# Redesigning a minibinder for a Roseococcus copper-binding protein

A valine lies exposed among the arginines of a β-sheet in the target, a copper-binding protein from unclassified Roseococcus. A 73-residue minibinder lays two helices against this surface. All structures here are computed, and every effect on binding is a prediction drawn from them, not a measurement.

Target sequence: MNVTRRVLLGAPALALPGLALAQAPRGPNGGPIATEHGHTYELVISGAAAQVILTEGSRPMATQGASGRLVVQSGGRTVNVPLTPASPNRLAGSAPAPLEAGARIVFTGQLADGHRLQGRFVIP

Starting binder: SGLSPEEIMEEFIIDYRIFMQLLMIAEDEFRENMAQARQQGSEELMRQYRQDYIEEVEFHVEGFIEDVEELLQ

Folding the sequences together gives this model.
Amino acid sequence: MNVTRRVLLGAPALALPGLALAQAPRGPNGGPIATEHGHTYELVISGAAAQVILTEGSRPMATQGASGRLVVQSGGRTVNVPLTPASPNRLAGSAPAPLEAGARIVFTGQLADGHRLQGRFVIP
Amino acid sequence: SGLSPEEIMEEFIIDYRIFMQLLMIAEDEFRENMAQARQQGSEELMRQYRQDYIEEVEFHVEGFIEDVEELLQ
Repeated sequence: MNVTRRVLLGAPALALPGLALAQAPRGPNGGPIATEHGHTYELVISGAAAQVILTEGSRPMATQGASGRLVVQSGGRTVNVPLTPASPNRLAGSAPAPLEAGARIVFTGQLADGHRLQGRFVIP
Repeated sequence: SGLSPEEIMEEFIIDYRIFMQLLMIAEDEFRENMAQARQQGSEELMRQYRQDYIEEVEFHVEGFIEDVEELLQ
């Protein structure tokens, strides 16, 4: 028994450096969080459906009149997922296929007043 | 860090592909908006759309640079 444990302990190479970003904090809805310039973005995914929840500190950020997108890199493919306002402080859209764990995502958006937004995620 | 050179290159390629897609989207929107402004004969709208495109591209460039800087951290 002890010999088997020694052999298996020598394989820390399974920890991929890119997955260190997948250890990012989780939001109230269980999704990964990205923060930029005091804006907090939580990405919530259910199959192909995606939502980005926008807050600044403890305050929801209004998404009325806003727009955005997710650009998803997975398996050598790049997919654009347009996002539109969803109440109260969300942008939502659907990918053409379910979003898989390990995919890299850049969220970009623009509020009604012209402020541009960006956040970065790795799907857990 | 702790990334190997190969791992850094792989992450850079991912960031670059996403950046290129964002630029393609920005260019497509610009072409569509400009065609609409020309149909309306509005020089003011054409100027506005050109400025919007420049700002969008600059924003994506800045974001890509930040991603690469974080990667090389």

That valine is the target's Val71, and the arginines are Arg69, Arg104, Arg116 and Arg120. Each candidate makes two changes to the baseline, the best binder so far. Changed residues always belong to the binder, and the residues they touch belong to the target.

## Arg17→Gln and Phe59→Glu

Arg17, on helix 1, rests against target Gln73, while Phe59, on helix 2, covers Arg116, Leu117 and Gln118. What do Arg17→Gln and Phe59→Glu do?

Result: The pair is predicted to impair binding. The binder shifts, and although Gln17 hydrogen-bonds to Gln73, Glu59 reaches only Arg116. A carboxylate probably cannot replace the ring's broad packing.

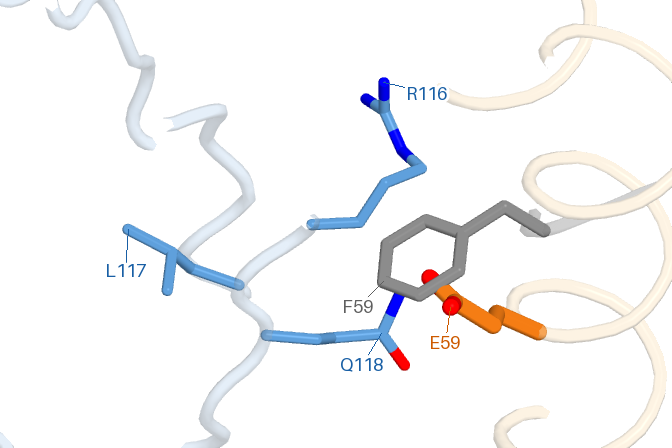
Phe59→Glu beside Arg116, Leu117 and Gln118, with the old side chain gray, the new one orange and target residues blue. These views use one predicted model apiece and draw its polar contacts as dashes; a bond that most other predictions lack is treated as absent in the text.

## Asp15→Leu and Phe59→Gly

Asp15, on helix 1, has no steady partner, whereas Phe59 spans three target residues. How do Asp15→Leu and Phe59→Gly fare?

Result: They are predicted to be very damaging. The pose moves, Leu15 finds no partner, and Gly59 only grazes Gln118. Losing the ring is again the likely cost.

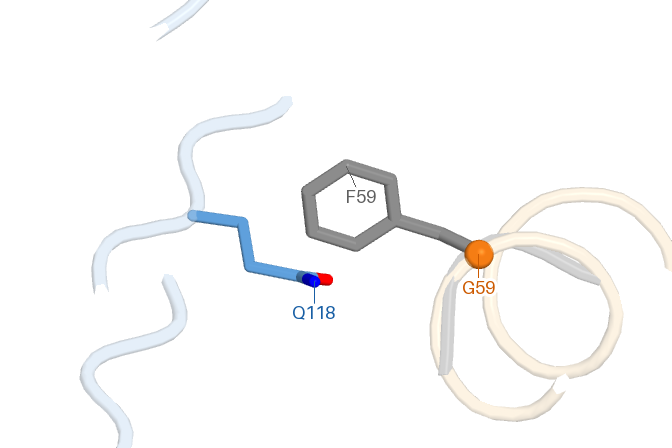
Phe59→Gly near target Gln118.

## Asp15→His and His60→Glu

Asp15 lacks a lasting contact, and His60, on helix 2, leans on target Thr108. What follows from Asp15→His and His60→Glu?

Result: This candidate is predicted to improve binding and becomes the baseline. His15 brushes Arg104, and Glu60 brushes Thr108 and Gln118. Such faint contacts do not explain the gain.

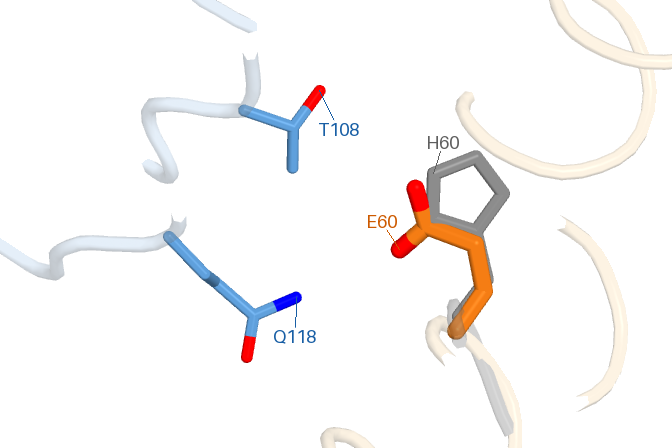
His60→Glu with target Thr108 and Gln118.

## Phe59→Glu and Gly63→Arg

Phe59 lies over target residues 116–118, and the backbone of Gly63, a turn further along, hydrogen-bonds to Arg120. What comes of Phe59→Glu with Gly63→Arg?

Result: The prediction is that they are very harmful. In a shifted pose, Glu59 holds no steady contact. Arg63 forms a salt bridge with Glu36 and a hydrogen bond to Gln118, but sits near the like charge of Arg120. The new bonds apparently cannot offset that repulsion and the missing ring.

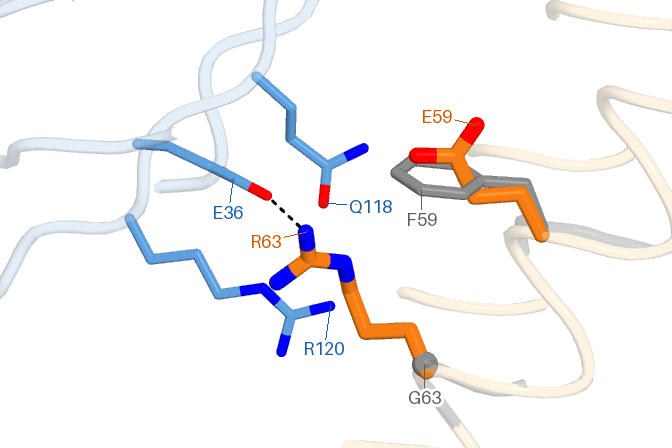
Gly63→Arg and Phe59→Glu with target Glu36, Gln118 and Arg120.

## Glu29→Gln and Phe64→Asp

Glu29, on helix 1, forms a salt bridge with target Arg69, and Phe64, on helix 2, only skims Arg120. What is the effect of Glu29→Gln and Phe64→Asp?

Result: Binding is predicted to be severely impaired, and the binder cannot be placed reliably. Glutamine lacks the bridge's charge, and aspartate may disrupt packing between the binder's helices.

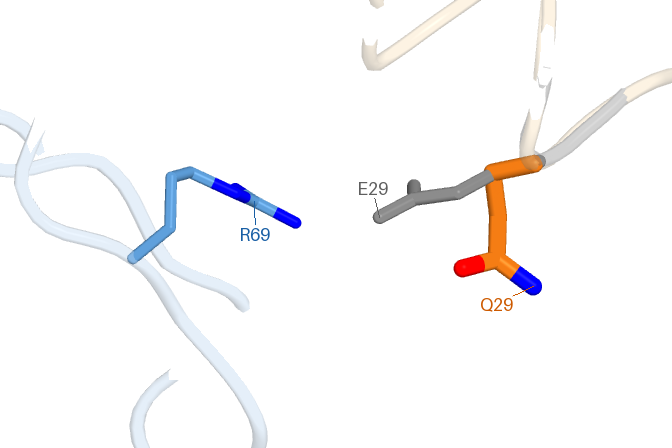
Glu29→Gln near target Arg69.

## Ile14→Ser and Asp67→Tyr

Ile14, on helix 1, touches target Gln73 and Arg104. Asp67, on helix 2, is salt-bridged to Arg120. How do Ile14→Ser and Asp67→Tyr compare?

Result: Together they are predicted to be highly advantageous, and both join the baseline. Ser14 keeps the Arg104 contact. Tyr67 lies against Arg120 and the target's loop residue Gly18, while binder His15 now packs against and hydrogen-bonds to Arg120. Enclosing this arginine with two rings may be worth more than the salt bridge, though neither change is tested alone.

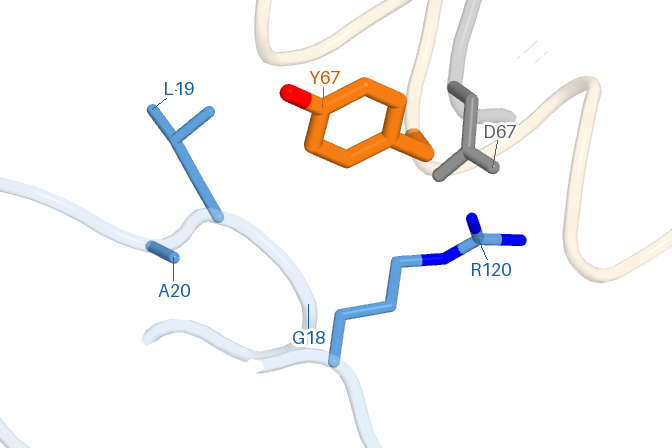
Asp67→Tyr with target Gly18, Leu19, Ala20 and Arg120.

## Leu22→Glu and Glu60→Arg

In this baseline, Leu22 on helix 1 nestles among target Arg69, Val71, Val106 and Thr108, and Glu60 hydrogen-bonds to Gln118. What do Leu22→Glu and Glu60→Arg bring?

Result: They are predicted to be very damaging, with no dependable pose. Burying a charge against valines is probably costly, and Arg60 adds positive charge near an arginine-rich surface.

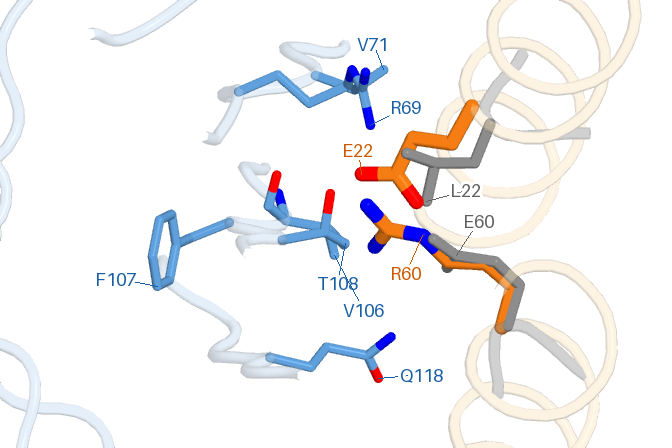
Leu22→Glu and Glu60→Arg with target Arg69, Val71, Val106, Thr108 and Gln118.

## Ile18→Thr and Leu22→Met

Ile18, on helix 1, contacts target Val71, Gln73, Arg104 and Val106, sharing both valines with Leu22. What happens with Ile18→Thr and Leu22→Met?

Result: The pair is predicted to impair binding greatly, and the binder's position becomes uncertain. Threonine is smaller and more polar, and methionine more flexible, so the nonpolar patch may be poorly filled.

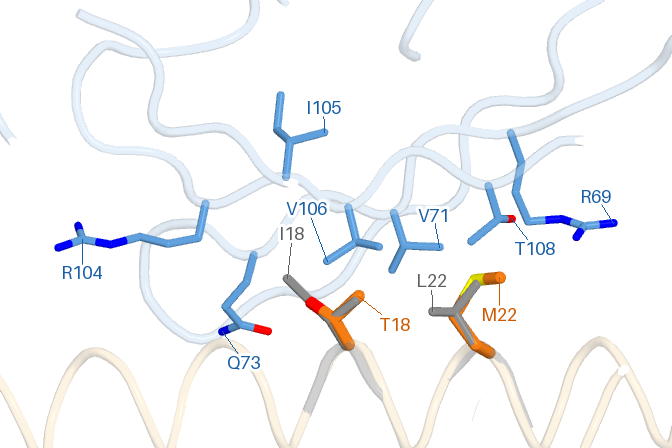
Ile18→Thr and Leu22→Met with target Val71, Gln73, Arg104, Val106 and Thr108.

## His15→Leu and Tyr67→Ser

His15 and Tyr67 both press on target Arg120, and Tyr67 also meets Gly18. How does the binder fare with His15→Leu and Tyr67→Ser?

Result: The changes are predicted to be very harmful. Ser67 hydrogen-bonds to Arg120 but loses Gly18, and Leu15 leaves the arginine and merely grazes Leu19. This supports the idea that the rings around Arg120 matter.

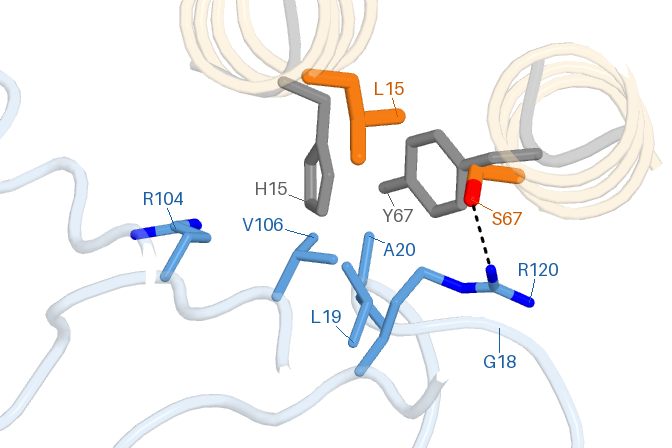
Tyr67→Ser and His15→Leu with target Gly18, Leu19 and Arg120.

## Ser14→Val and Ile25→Met

Ser14 touches target Arg104, and Ile25, on helix 1, rests on Arg69 and Asn80. What do Ser14→Val and Ile25→Met do?

Result: They are predicted to be tolerated, with no clear gain, so the baseline stays. Val14 adds Gln73 and Met25 keeps both partners, while binder Leu22 loses Arg69 and Val106. These flanking positions seem to allow some variety.

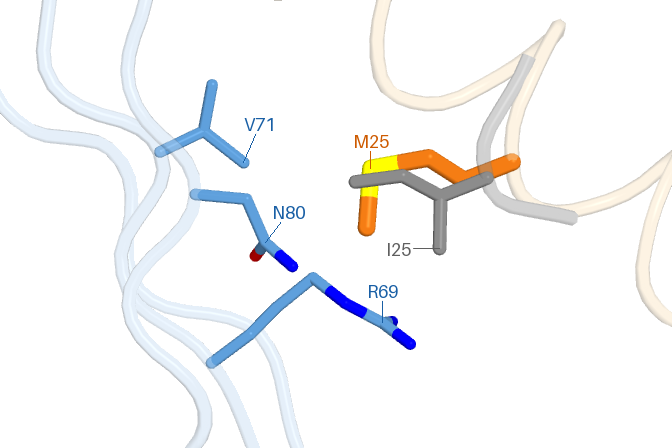
Ile25→Met with target Arg69, Val71 and Asn80.

## Glu56→Tyr and Gly63→Glu

Glu56, on helix 2, forms a salt bridge with target Arg116, and Gly63's backbone bonds to Arg120. What follows from Glu56→Tyr and Gly63→Glu?

Result: Severe damage to binding is predicted, and no trustworthy pose emerges. Tyrosine cannot form the bridge, and a long side chain at 63 may stop the helix from approaching closely.

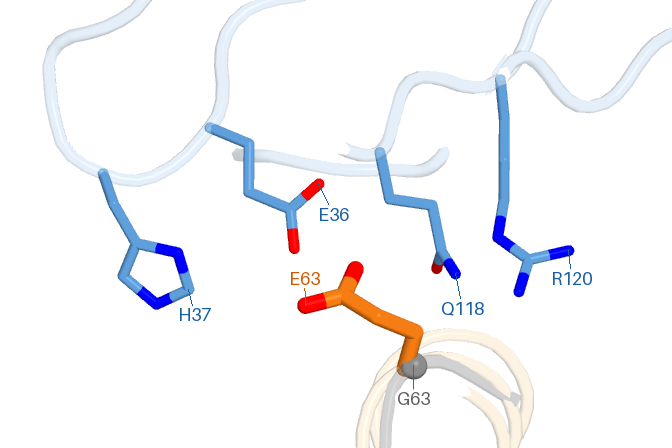
Gly63→Glu with target Glu36, His37, Gln118 and Arg120.

## Leu22→Asp and Glu56→Ala

Leu22 covers target Val71 and Val106, and Glu56 pairs with Arg116. What is the effect of Leu22→Asp and Glu56→Ala?

Result: This candidate is predicted to be very harmful and has no reliable placement. It likely pays both for a charge on the nonpolar patch and for a lost salt bridge.

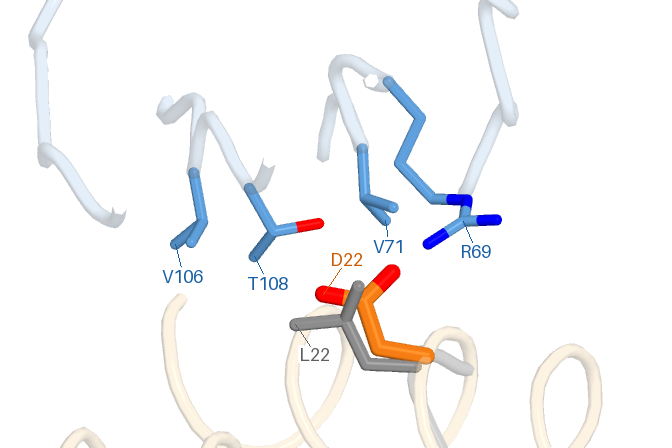
Leu22→Asp with target Arg69, Val71, Val106 and Thr108.

## Glu11→Gln and Leu22→Thr

Glu11, on helix 1, is salt-bridged to target Arg104, and Leu22 sits over the valines. How do Glu11→Gln and Leu22→Thr fare?

Result: They are predicted to impair binding sharply, leaving the pose in doubt. Glutamine removes a complementary charge, and threonine may lack leucine's reach and shape.

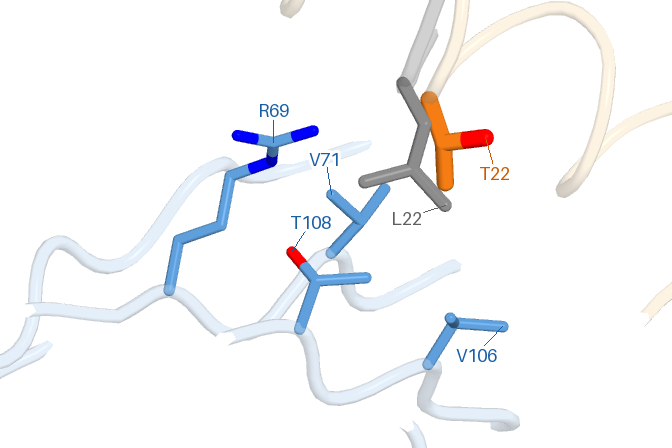
Leu22→Thr with target Arg69, Val71, Val106 and Thr108.

## Ile18→Phe and Tyr67→Trp

Ile18 touches the target's two valines, Gln73 and Arg104, while Tyr67 meets Gly18 and Arg120. What comes of Ile18→Phe and Tyr67→Trp?

Result: The pair is predicted to be very damaging. Phe18 adds Val72 and Thr78, but the pose shifts, and both Trp67 and binder His15 leave Arg120 for Arg104. The extra bulk may push the binder out of register.

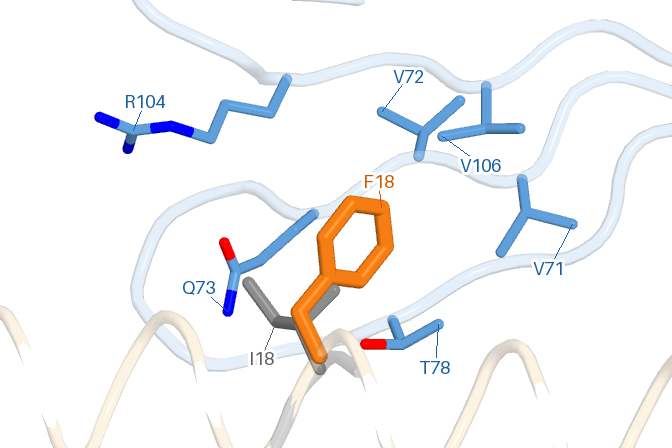
Ile18→Phe with target Val71, Val72, Gln73, Thr78, Arg104 and Val106.

## Ile18→Leu and Tyr67→Trp

Ile18 lies on the valine patch, and Tyr67 bridges target Gly18 and Arg120. What about Ile18→Leu with Tyr67→Trp?

Result: These too are predicted to be very harmful. Leu18 keeps isoleucine's partners and adds Val72. Trp67 holds Arg120 but loses Gly18, and binder Glu60 loses its bond to Gln118. Tryptophan, common to both candidates, is a plausible cause, though isoleucine's shape may matter too.

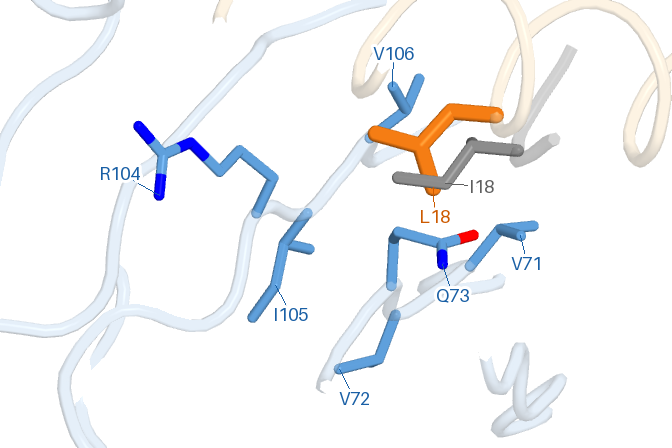
Ile18→Leu with target Val71, Val72, Gln73, Arg104 and Val106.

## Glu56→Arg and Glu66→Gln

Glu56 pairs with target Arg116, while Glu66, on helix 2, sits near the like charge of Glu36. What do Glu56→Arg and Glu66→Gln do?

Result: Binding is predicted to be greatly impaired. The binder shifts, Gln66 has no steady partner, and Arg56 ends up near Arg69. Trading a salt bridge for repulsion probably outweighs any relief at 66.

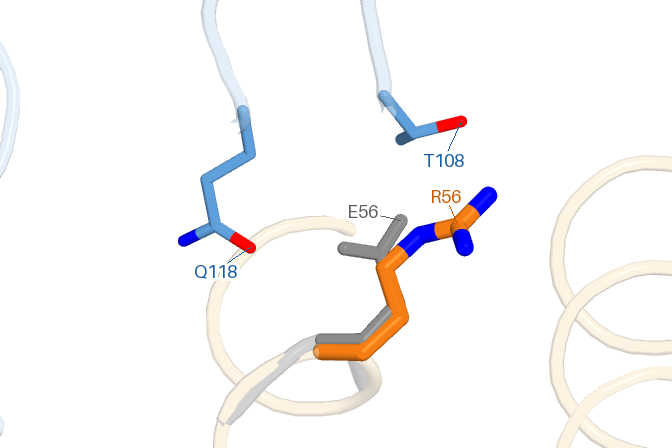
Glu56→Arg with target Thr108 and Gln118.

## Phe64→Ile and Glu70→Met

Phe64 skims target Gln118 and Arg120, and Glu70, late in helix 2, rests on loop residue Pro17. How do Phe64→Ile and Glu70→Met compare?

Result: They are predicted to be harmful. Ile64 still skims Arg120, Met70 moves to target Leu21, and binder Leu22 loses Val106. These small differences offer no clear explanation.

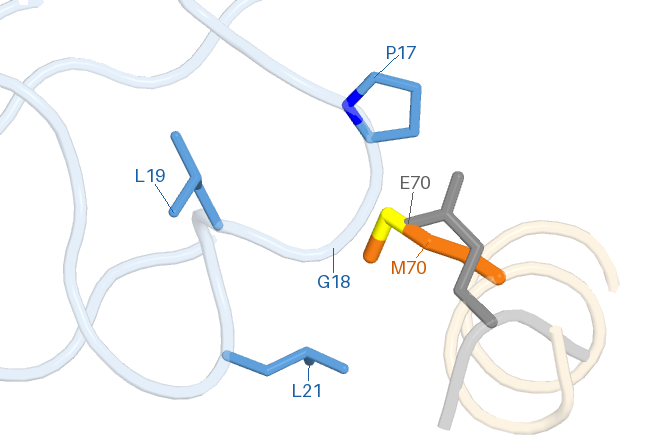
Glu70→Met with target Pro17, Gly18, Leu19 and Leu21.

## Ile25→Val and Phe59→Lys

Ile25 contacts target Arg69 and Asn80, and Phe59 covers residues 116–118. What happens with Ile25→Val and Phe59→Lys?

Result: The candidate is predicted to be very damaging, and no convincing pose is found. Valine shortens one contact, but replacing the ring with a positive charge beside Arg116 seems the likelier cause.

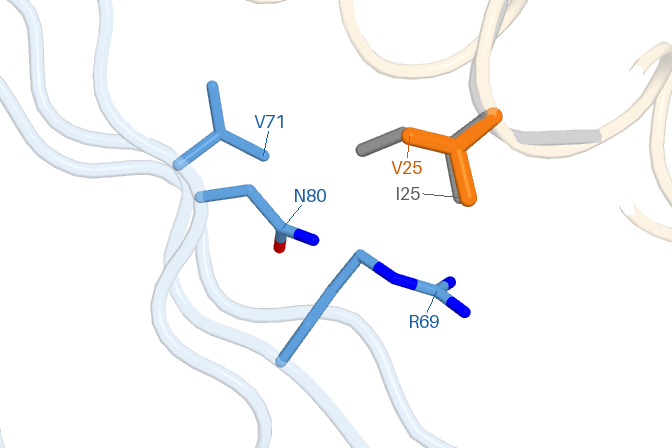
Ile25→Val with target Arg69, Val71 and Asn80.

## Glu29→Trp and Glu70→Trp

Glu29 is salt-bridged to target Arg69, and Glu70 touches Pro17. What follows from Glu29→Trp and Glu70→Trp?

Result: The changes are predicted to impair binding heavily. In a shifted pose, Trp29 lies against Arg69 and Trp70 finds no lasting partner. Here a ring seems a poor substitute for charge.

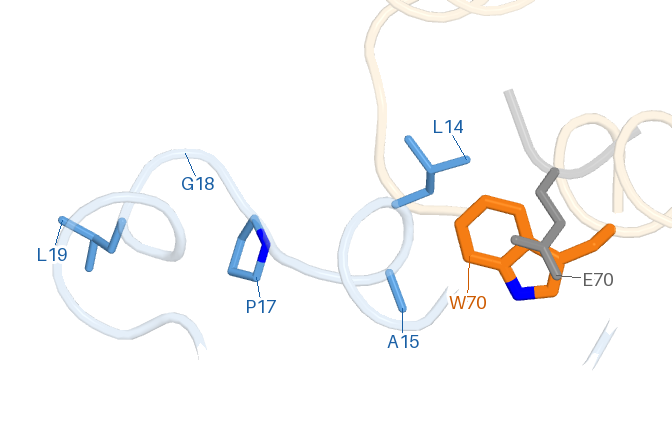
Glu70→Trp with target Leu14, Ala15, Pro17, Gly18 and Leu19.

## What this target asks of a binder

The best design carries Ile14→Ser, Asp15→His, His60→Glu and Asp67→Tyr. It is predicted to bind far better than the start, with a confidently modeled interface.

Final binder: SGLSPEEIMEEFISHYRIFMQLLMIAEDEFRENMAQARQQGSEELMRQYRQDYIEEVEFEVEGFIEYVEELLQ

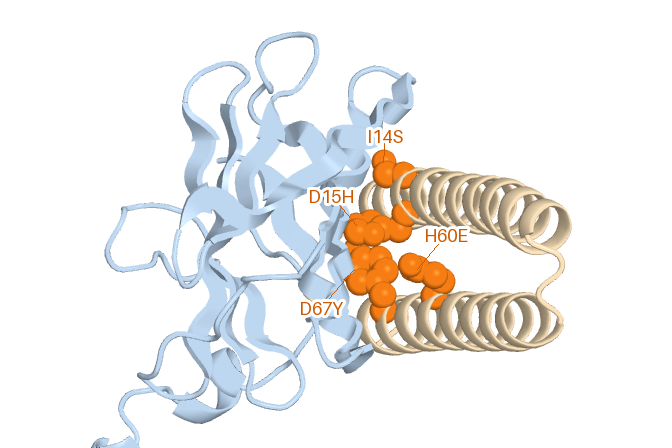
The final complex, with the target pale blue, the binder pale orange and side chains that differ from the start as orange spheres.

Because the changes come in pairs, each position's role is an inference. The predictions favor branched nonpolar side chains, binder Ile18 and Leu22, over target Val71 and Val106, and the ring of Phe59 across target residues 116–118. Around target Arg120 they favor binder His15 and Tyr67, with Gly63 letting the backbone come close. They also favor glutamates at binder positions 11, 29 and 56, facing target Arg104, Arg69 and Arg116, and at 60, beside Gln118. Binder positions 14 and 25 appear to allow modest variation.

The predictions argue against polar or charged side chains at binder positions 18, 22 and 59, long ones at 63, tryptophan at 67, and new positive charges facing the target's arginines.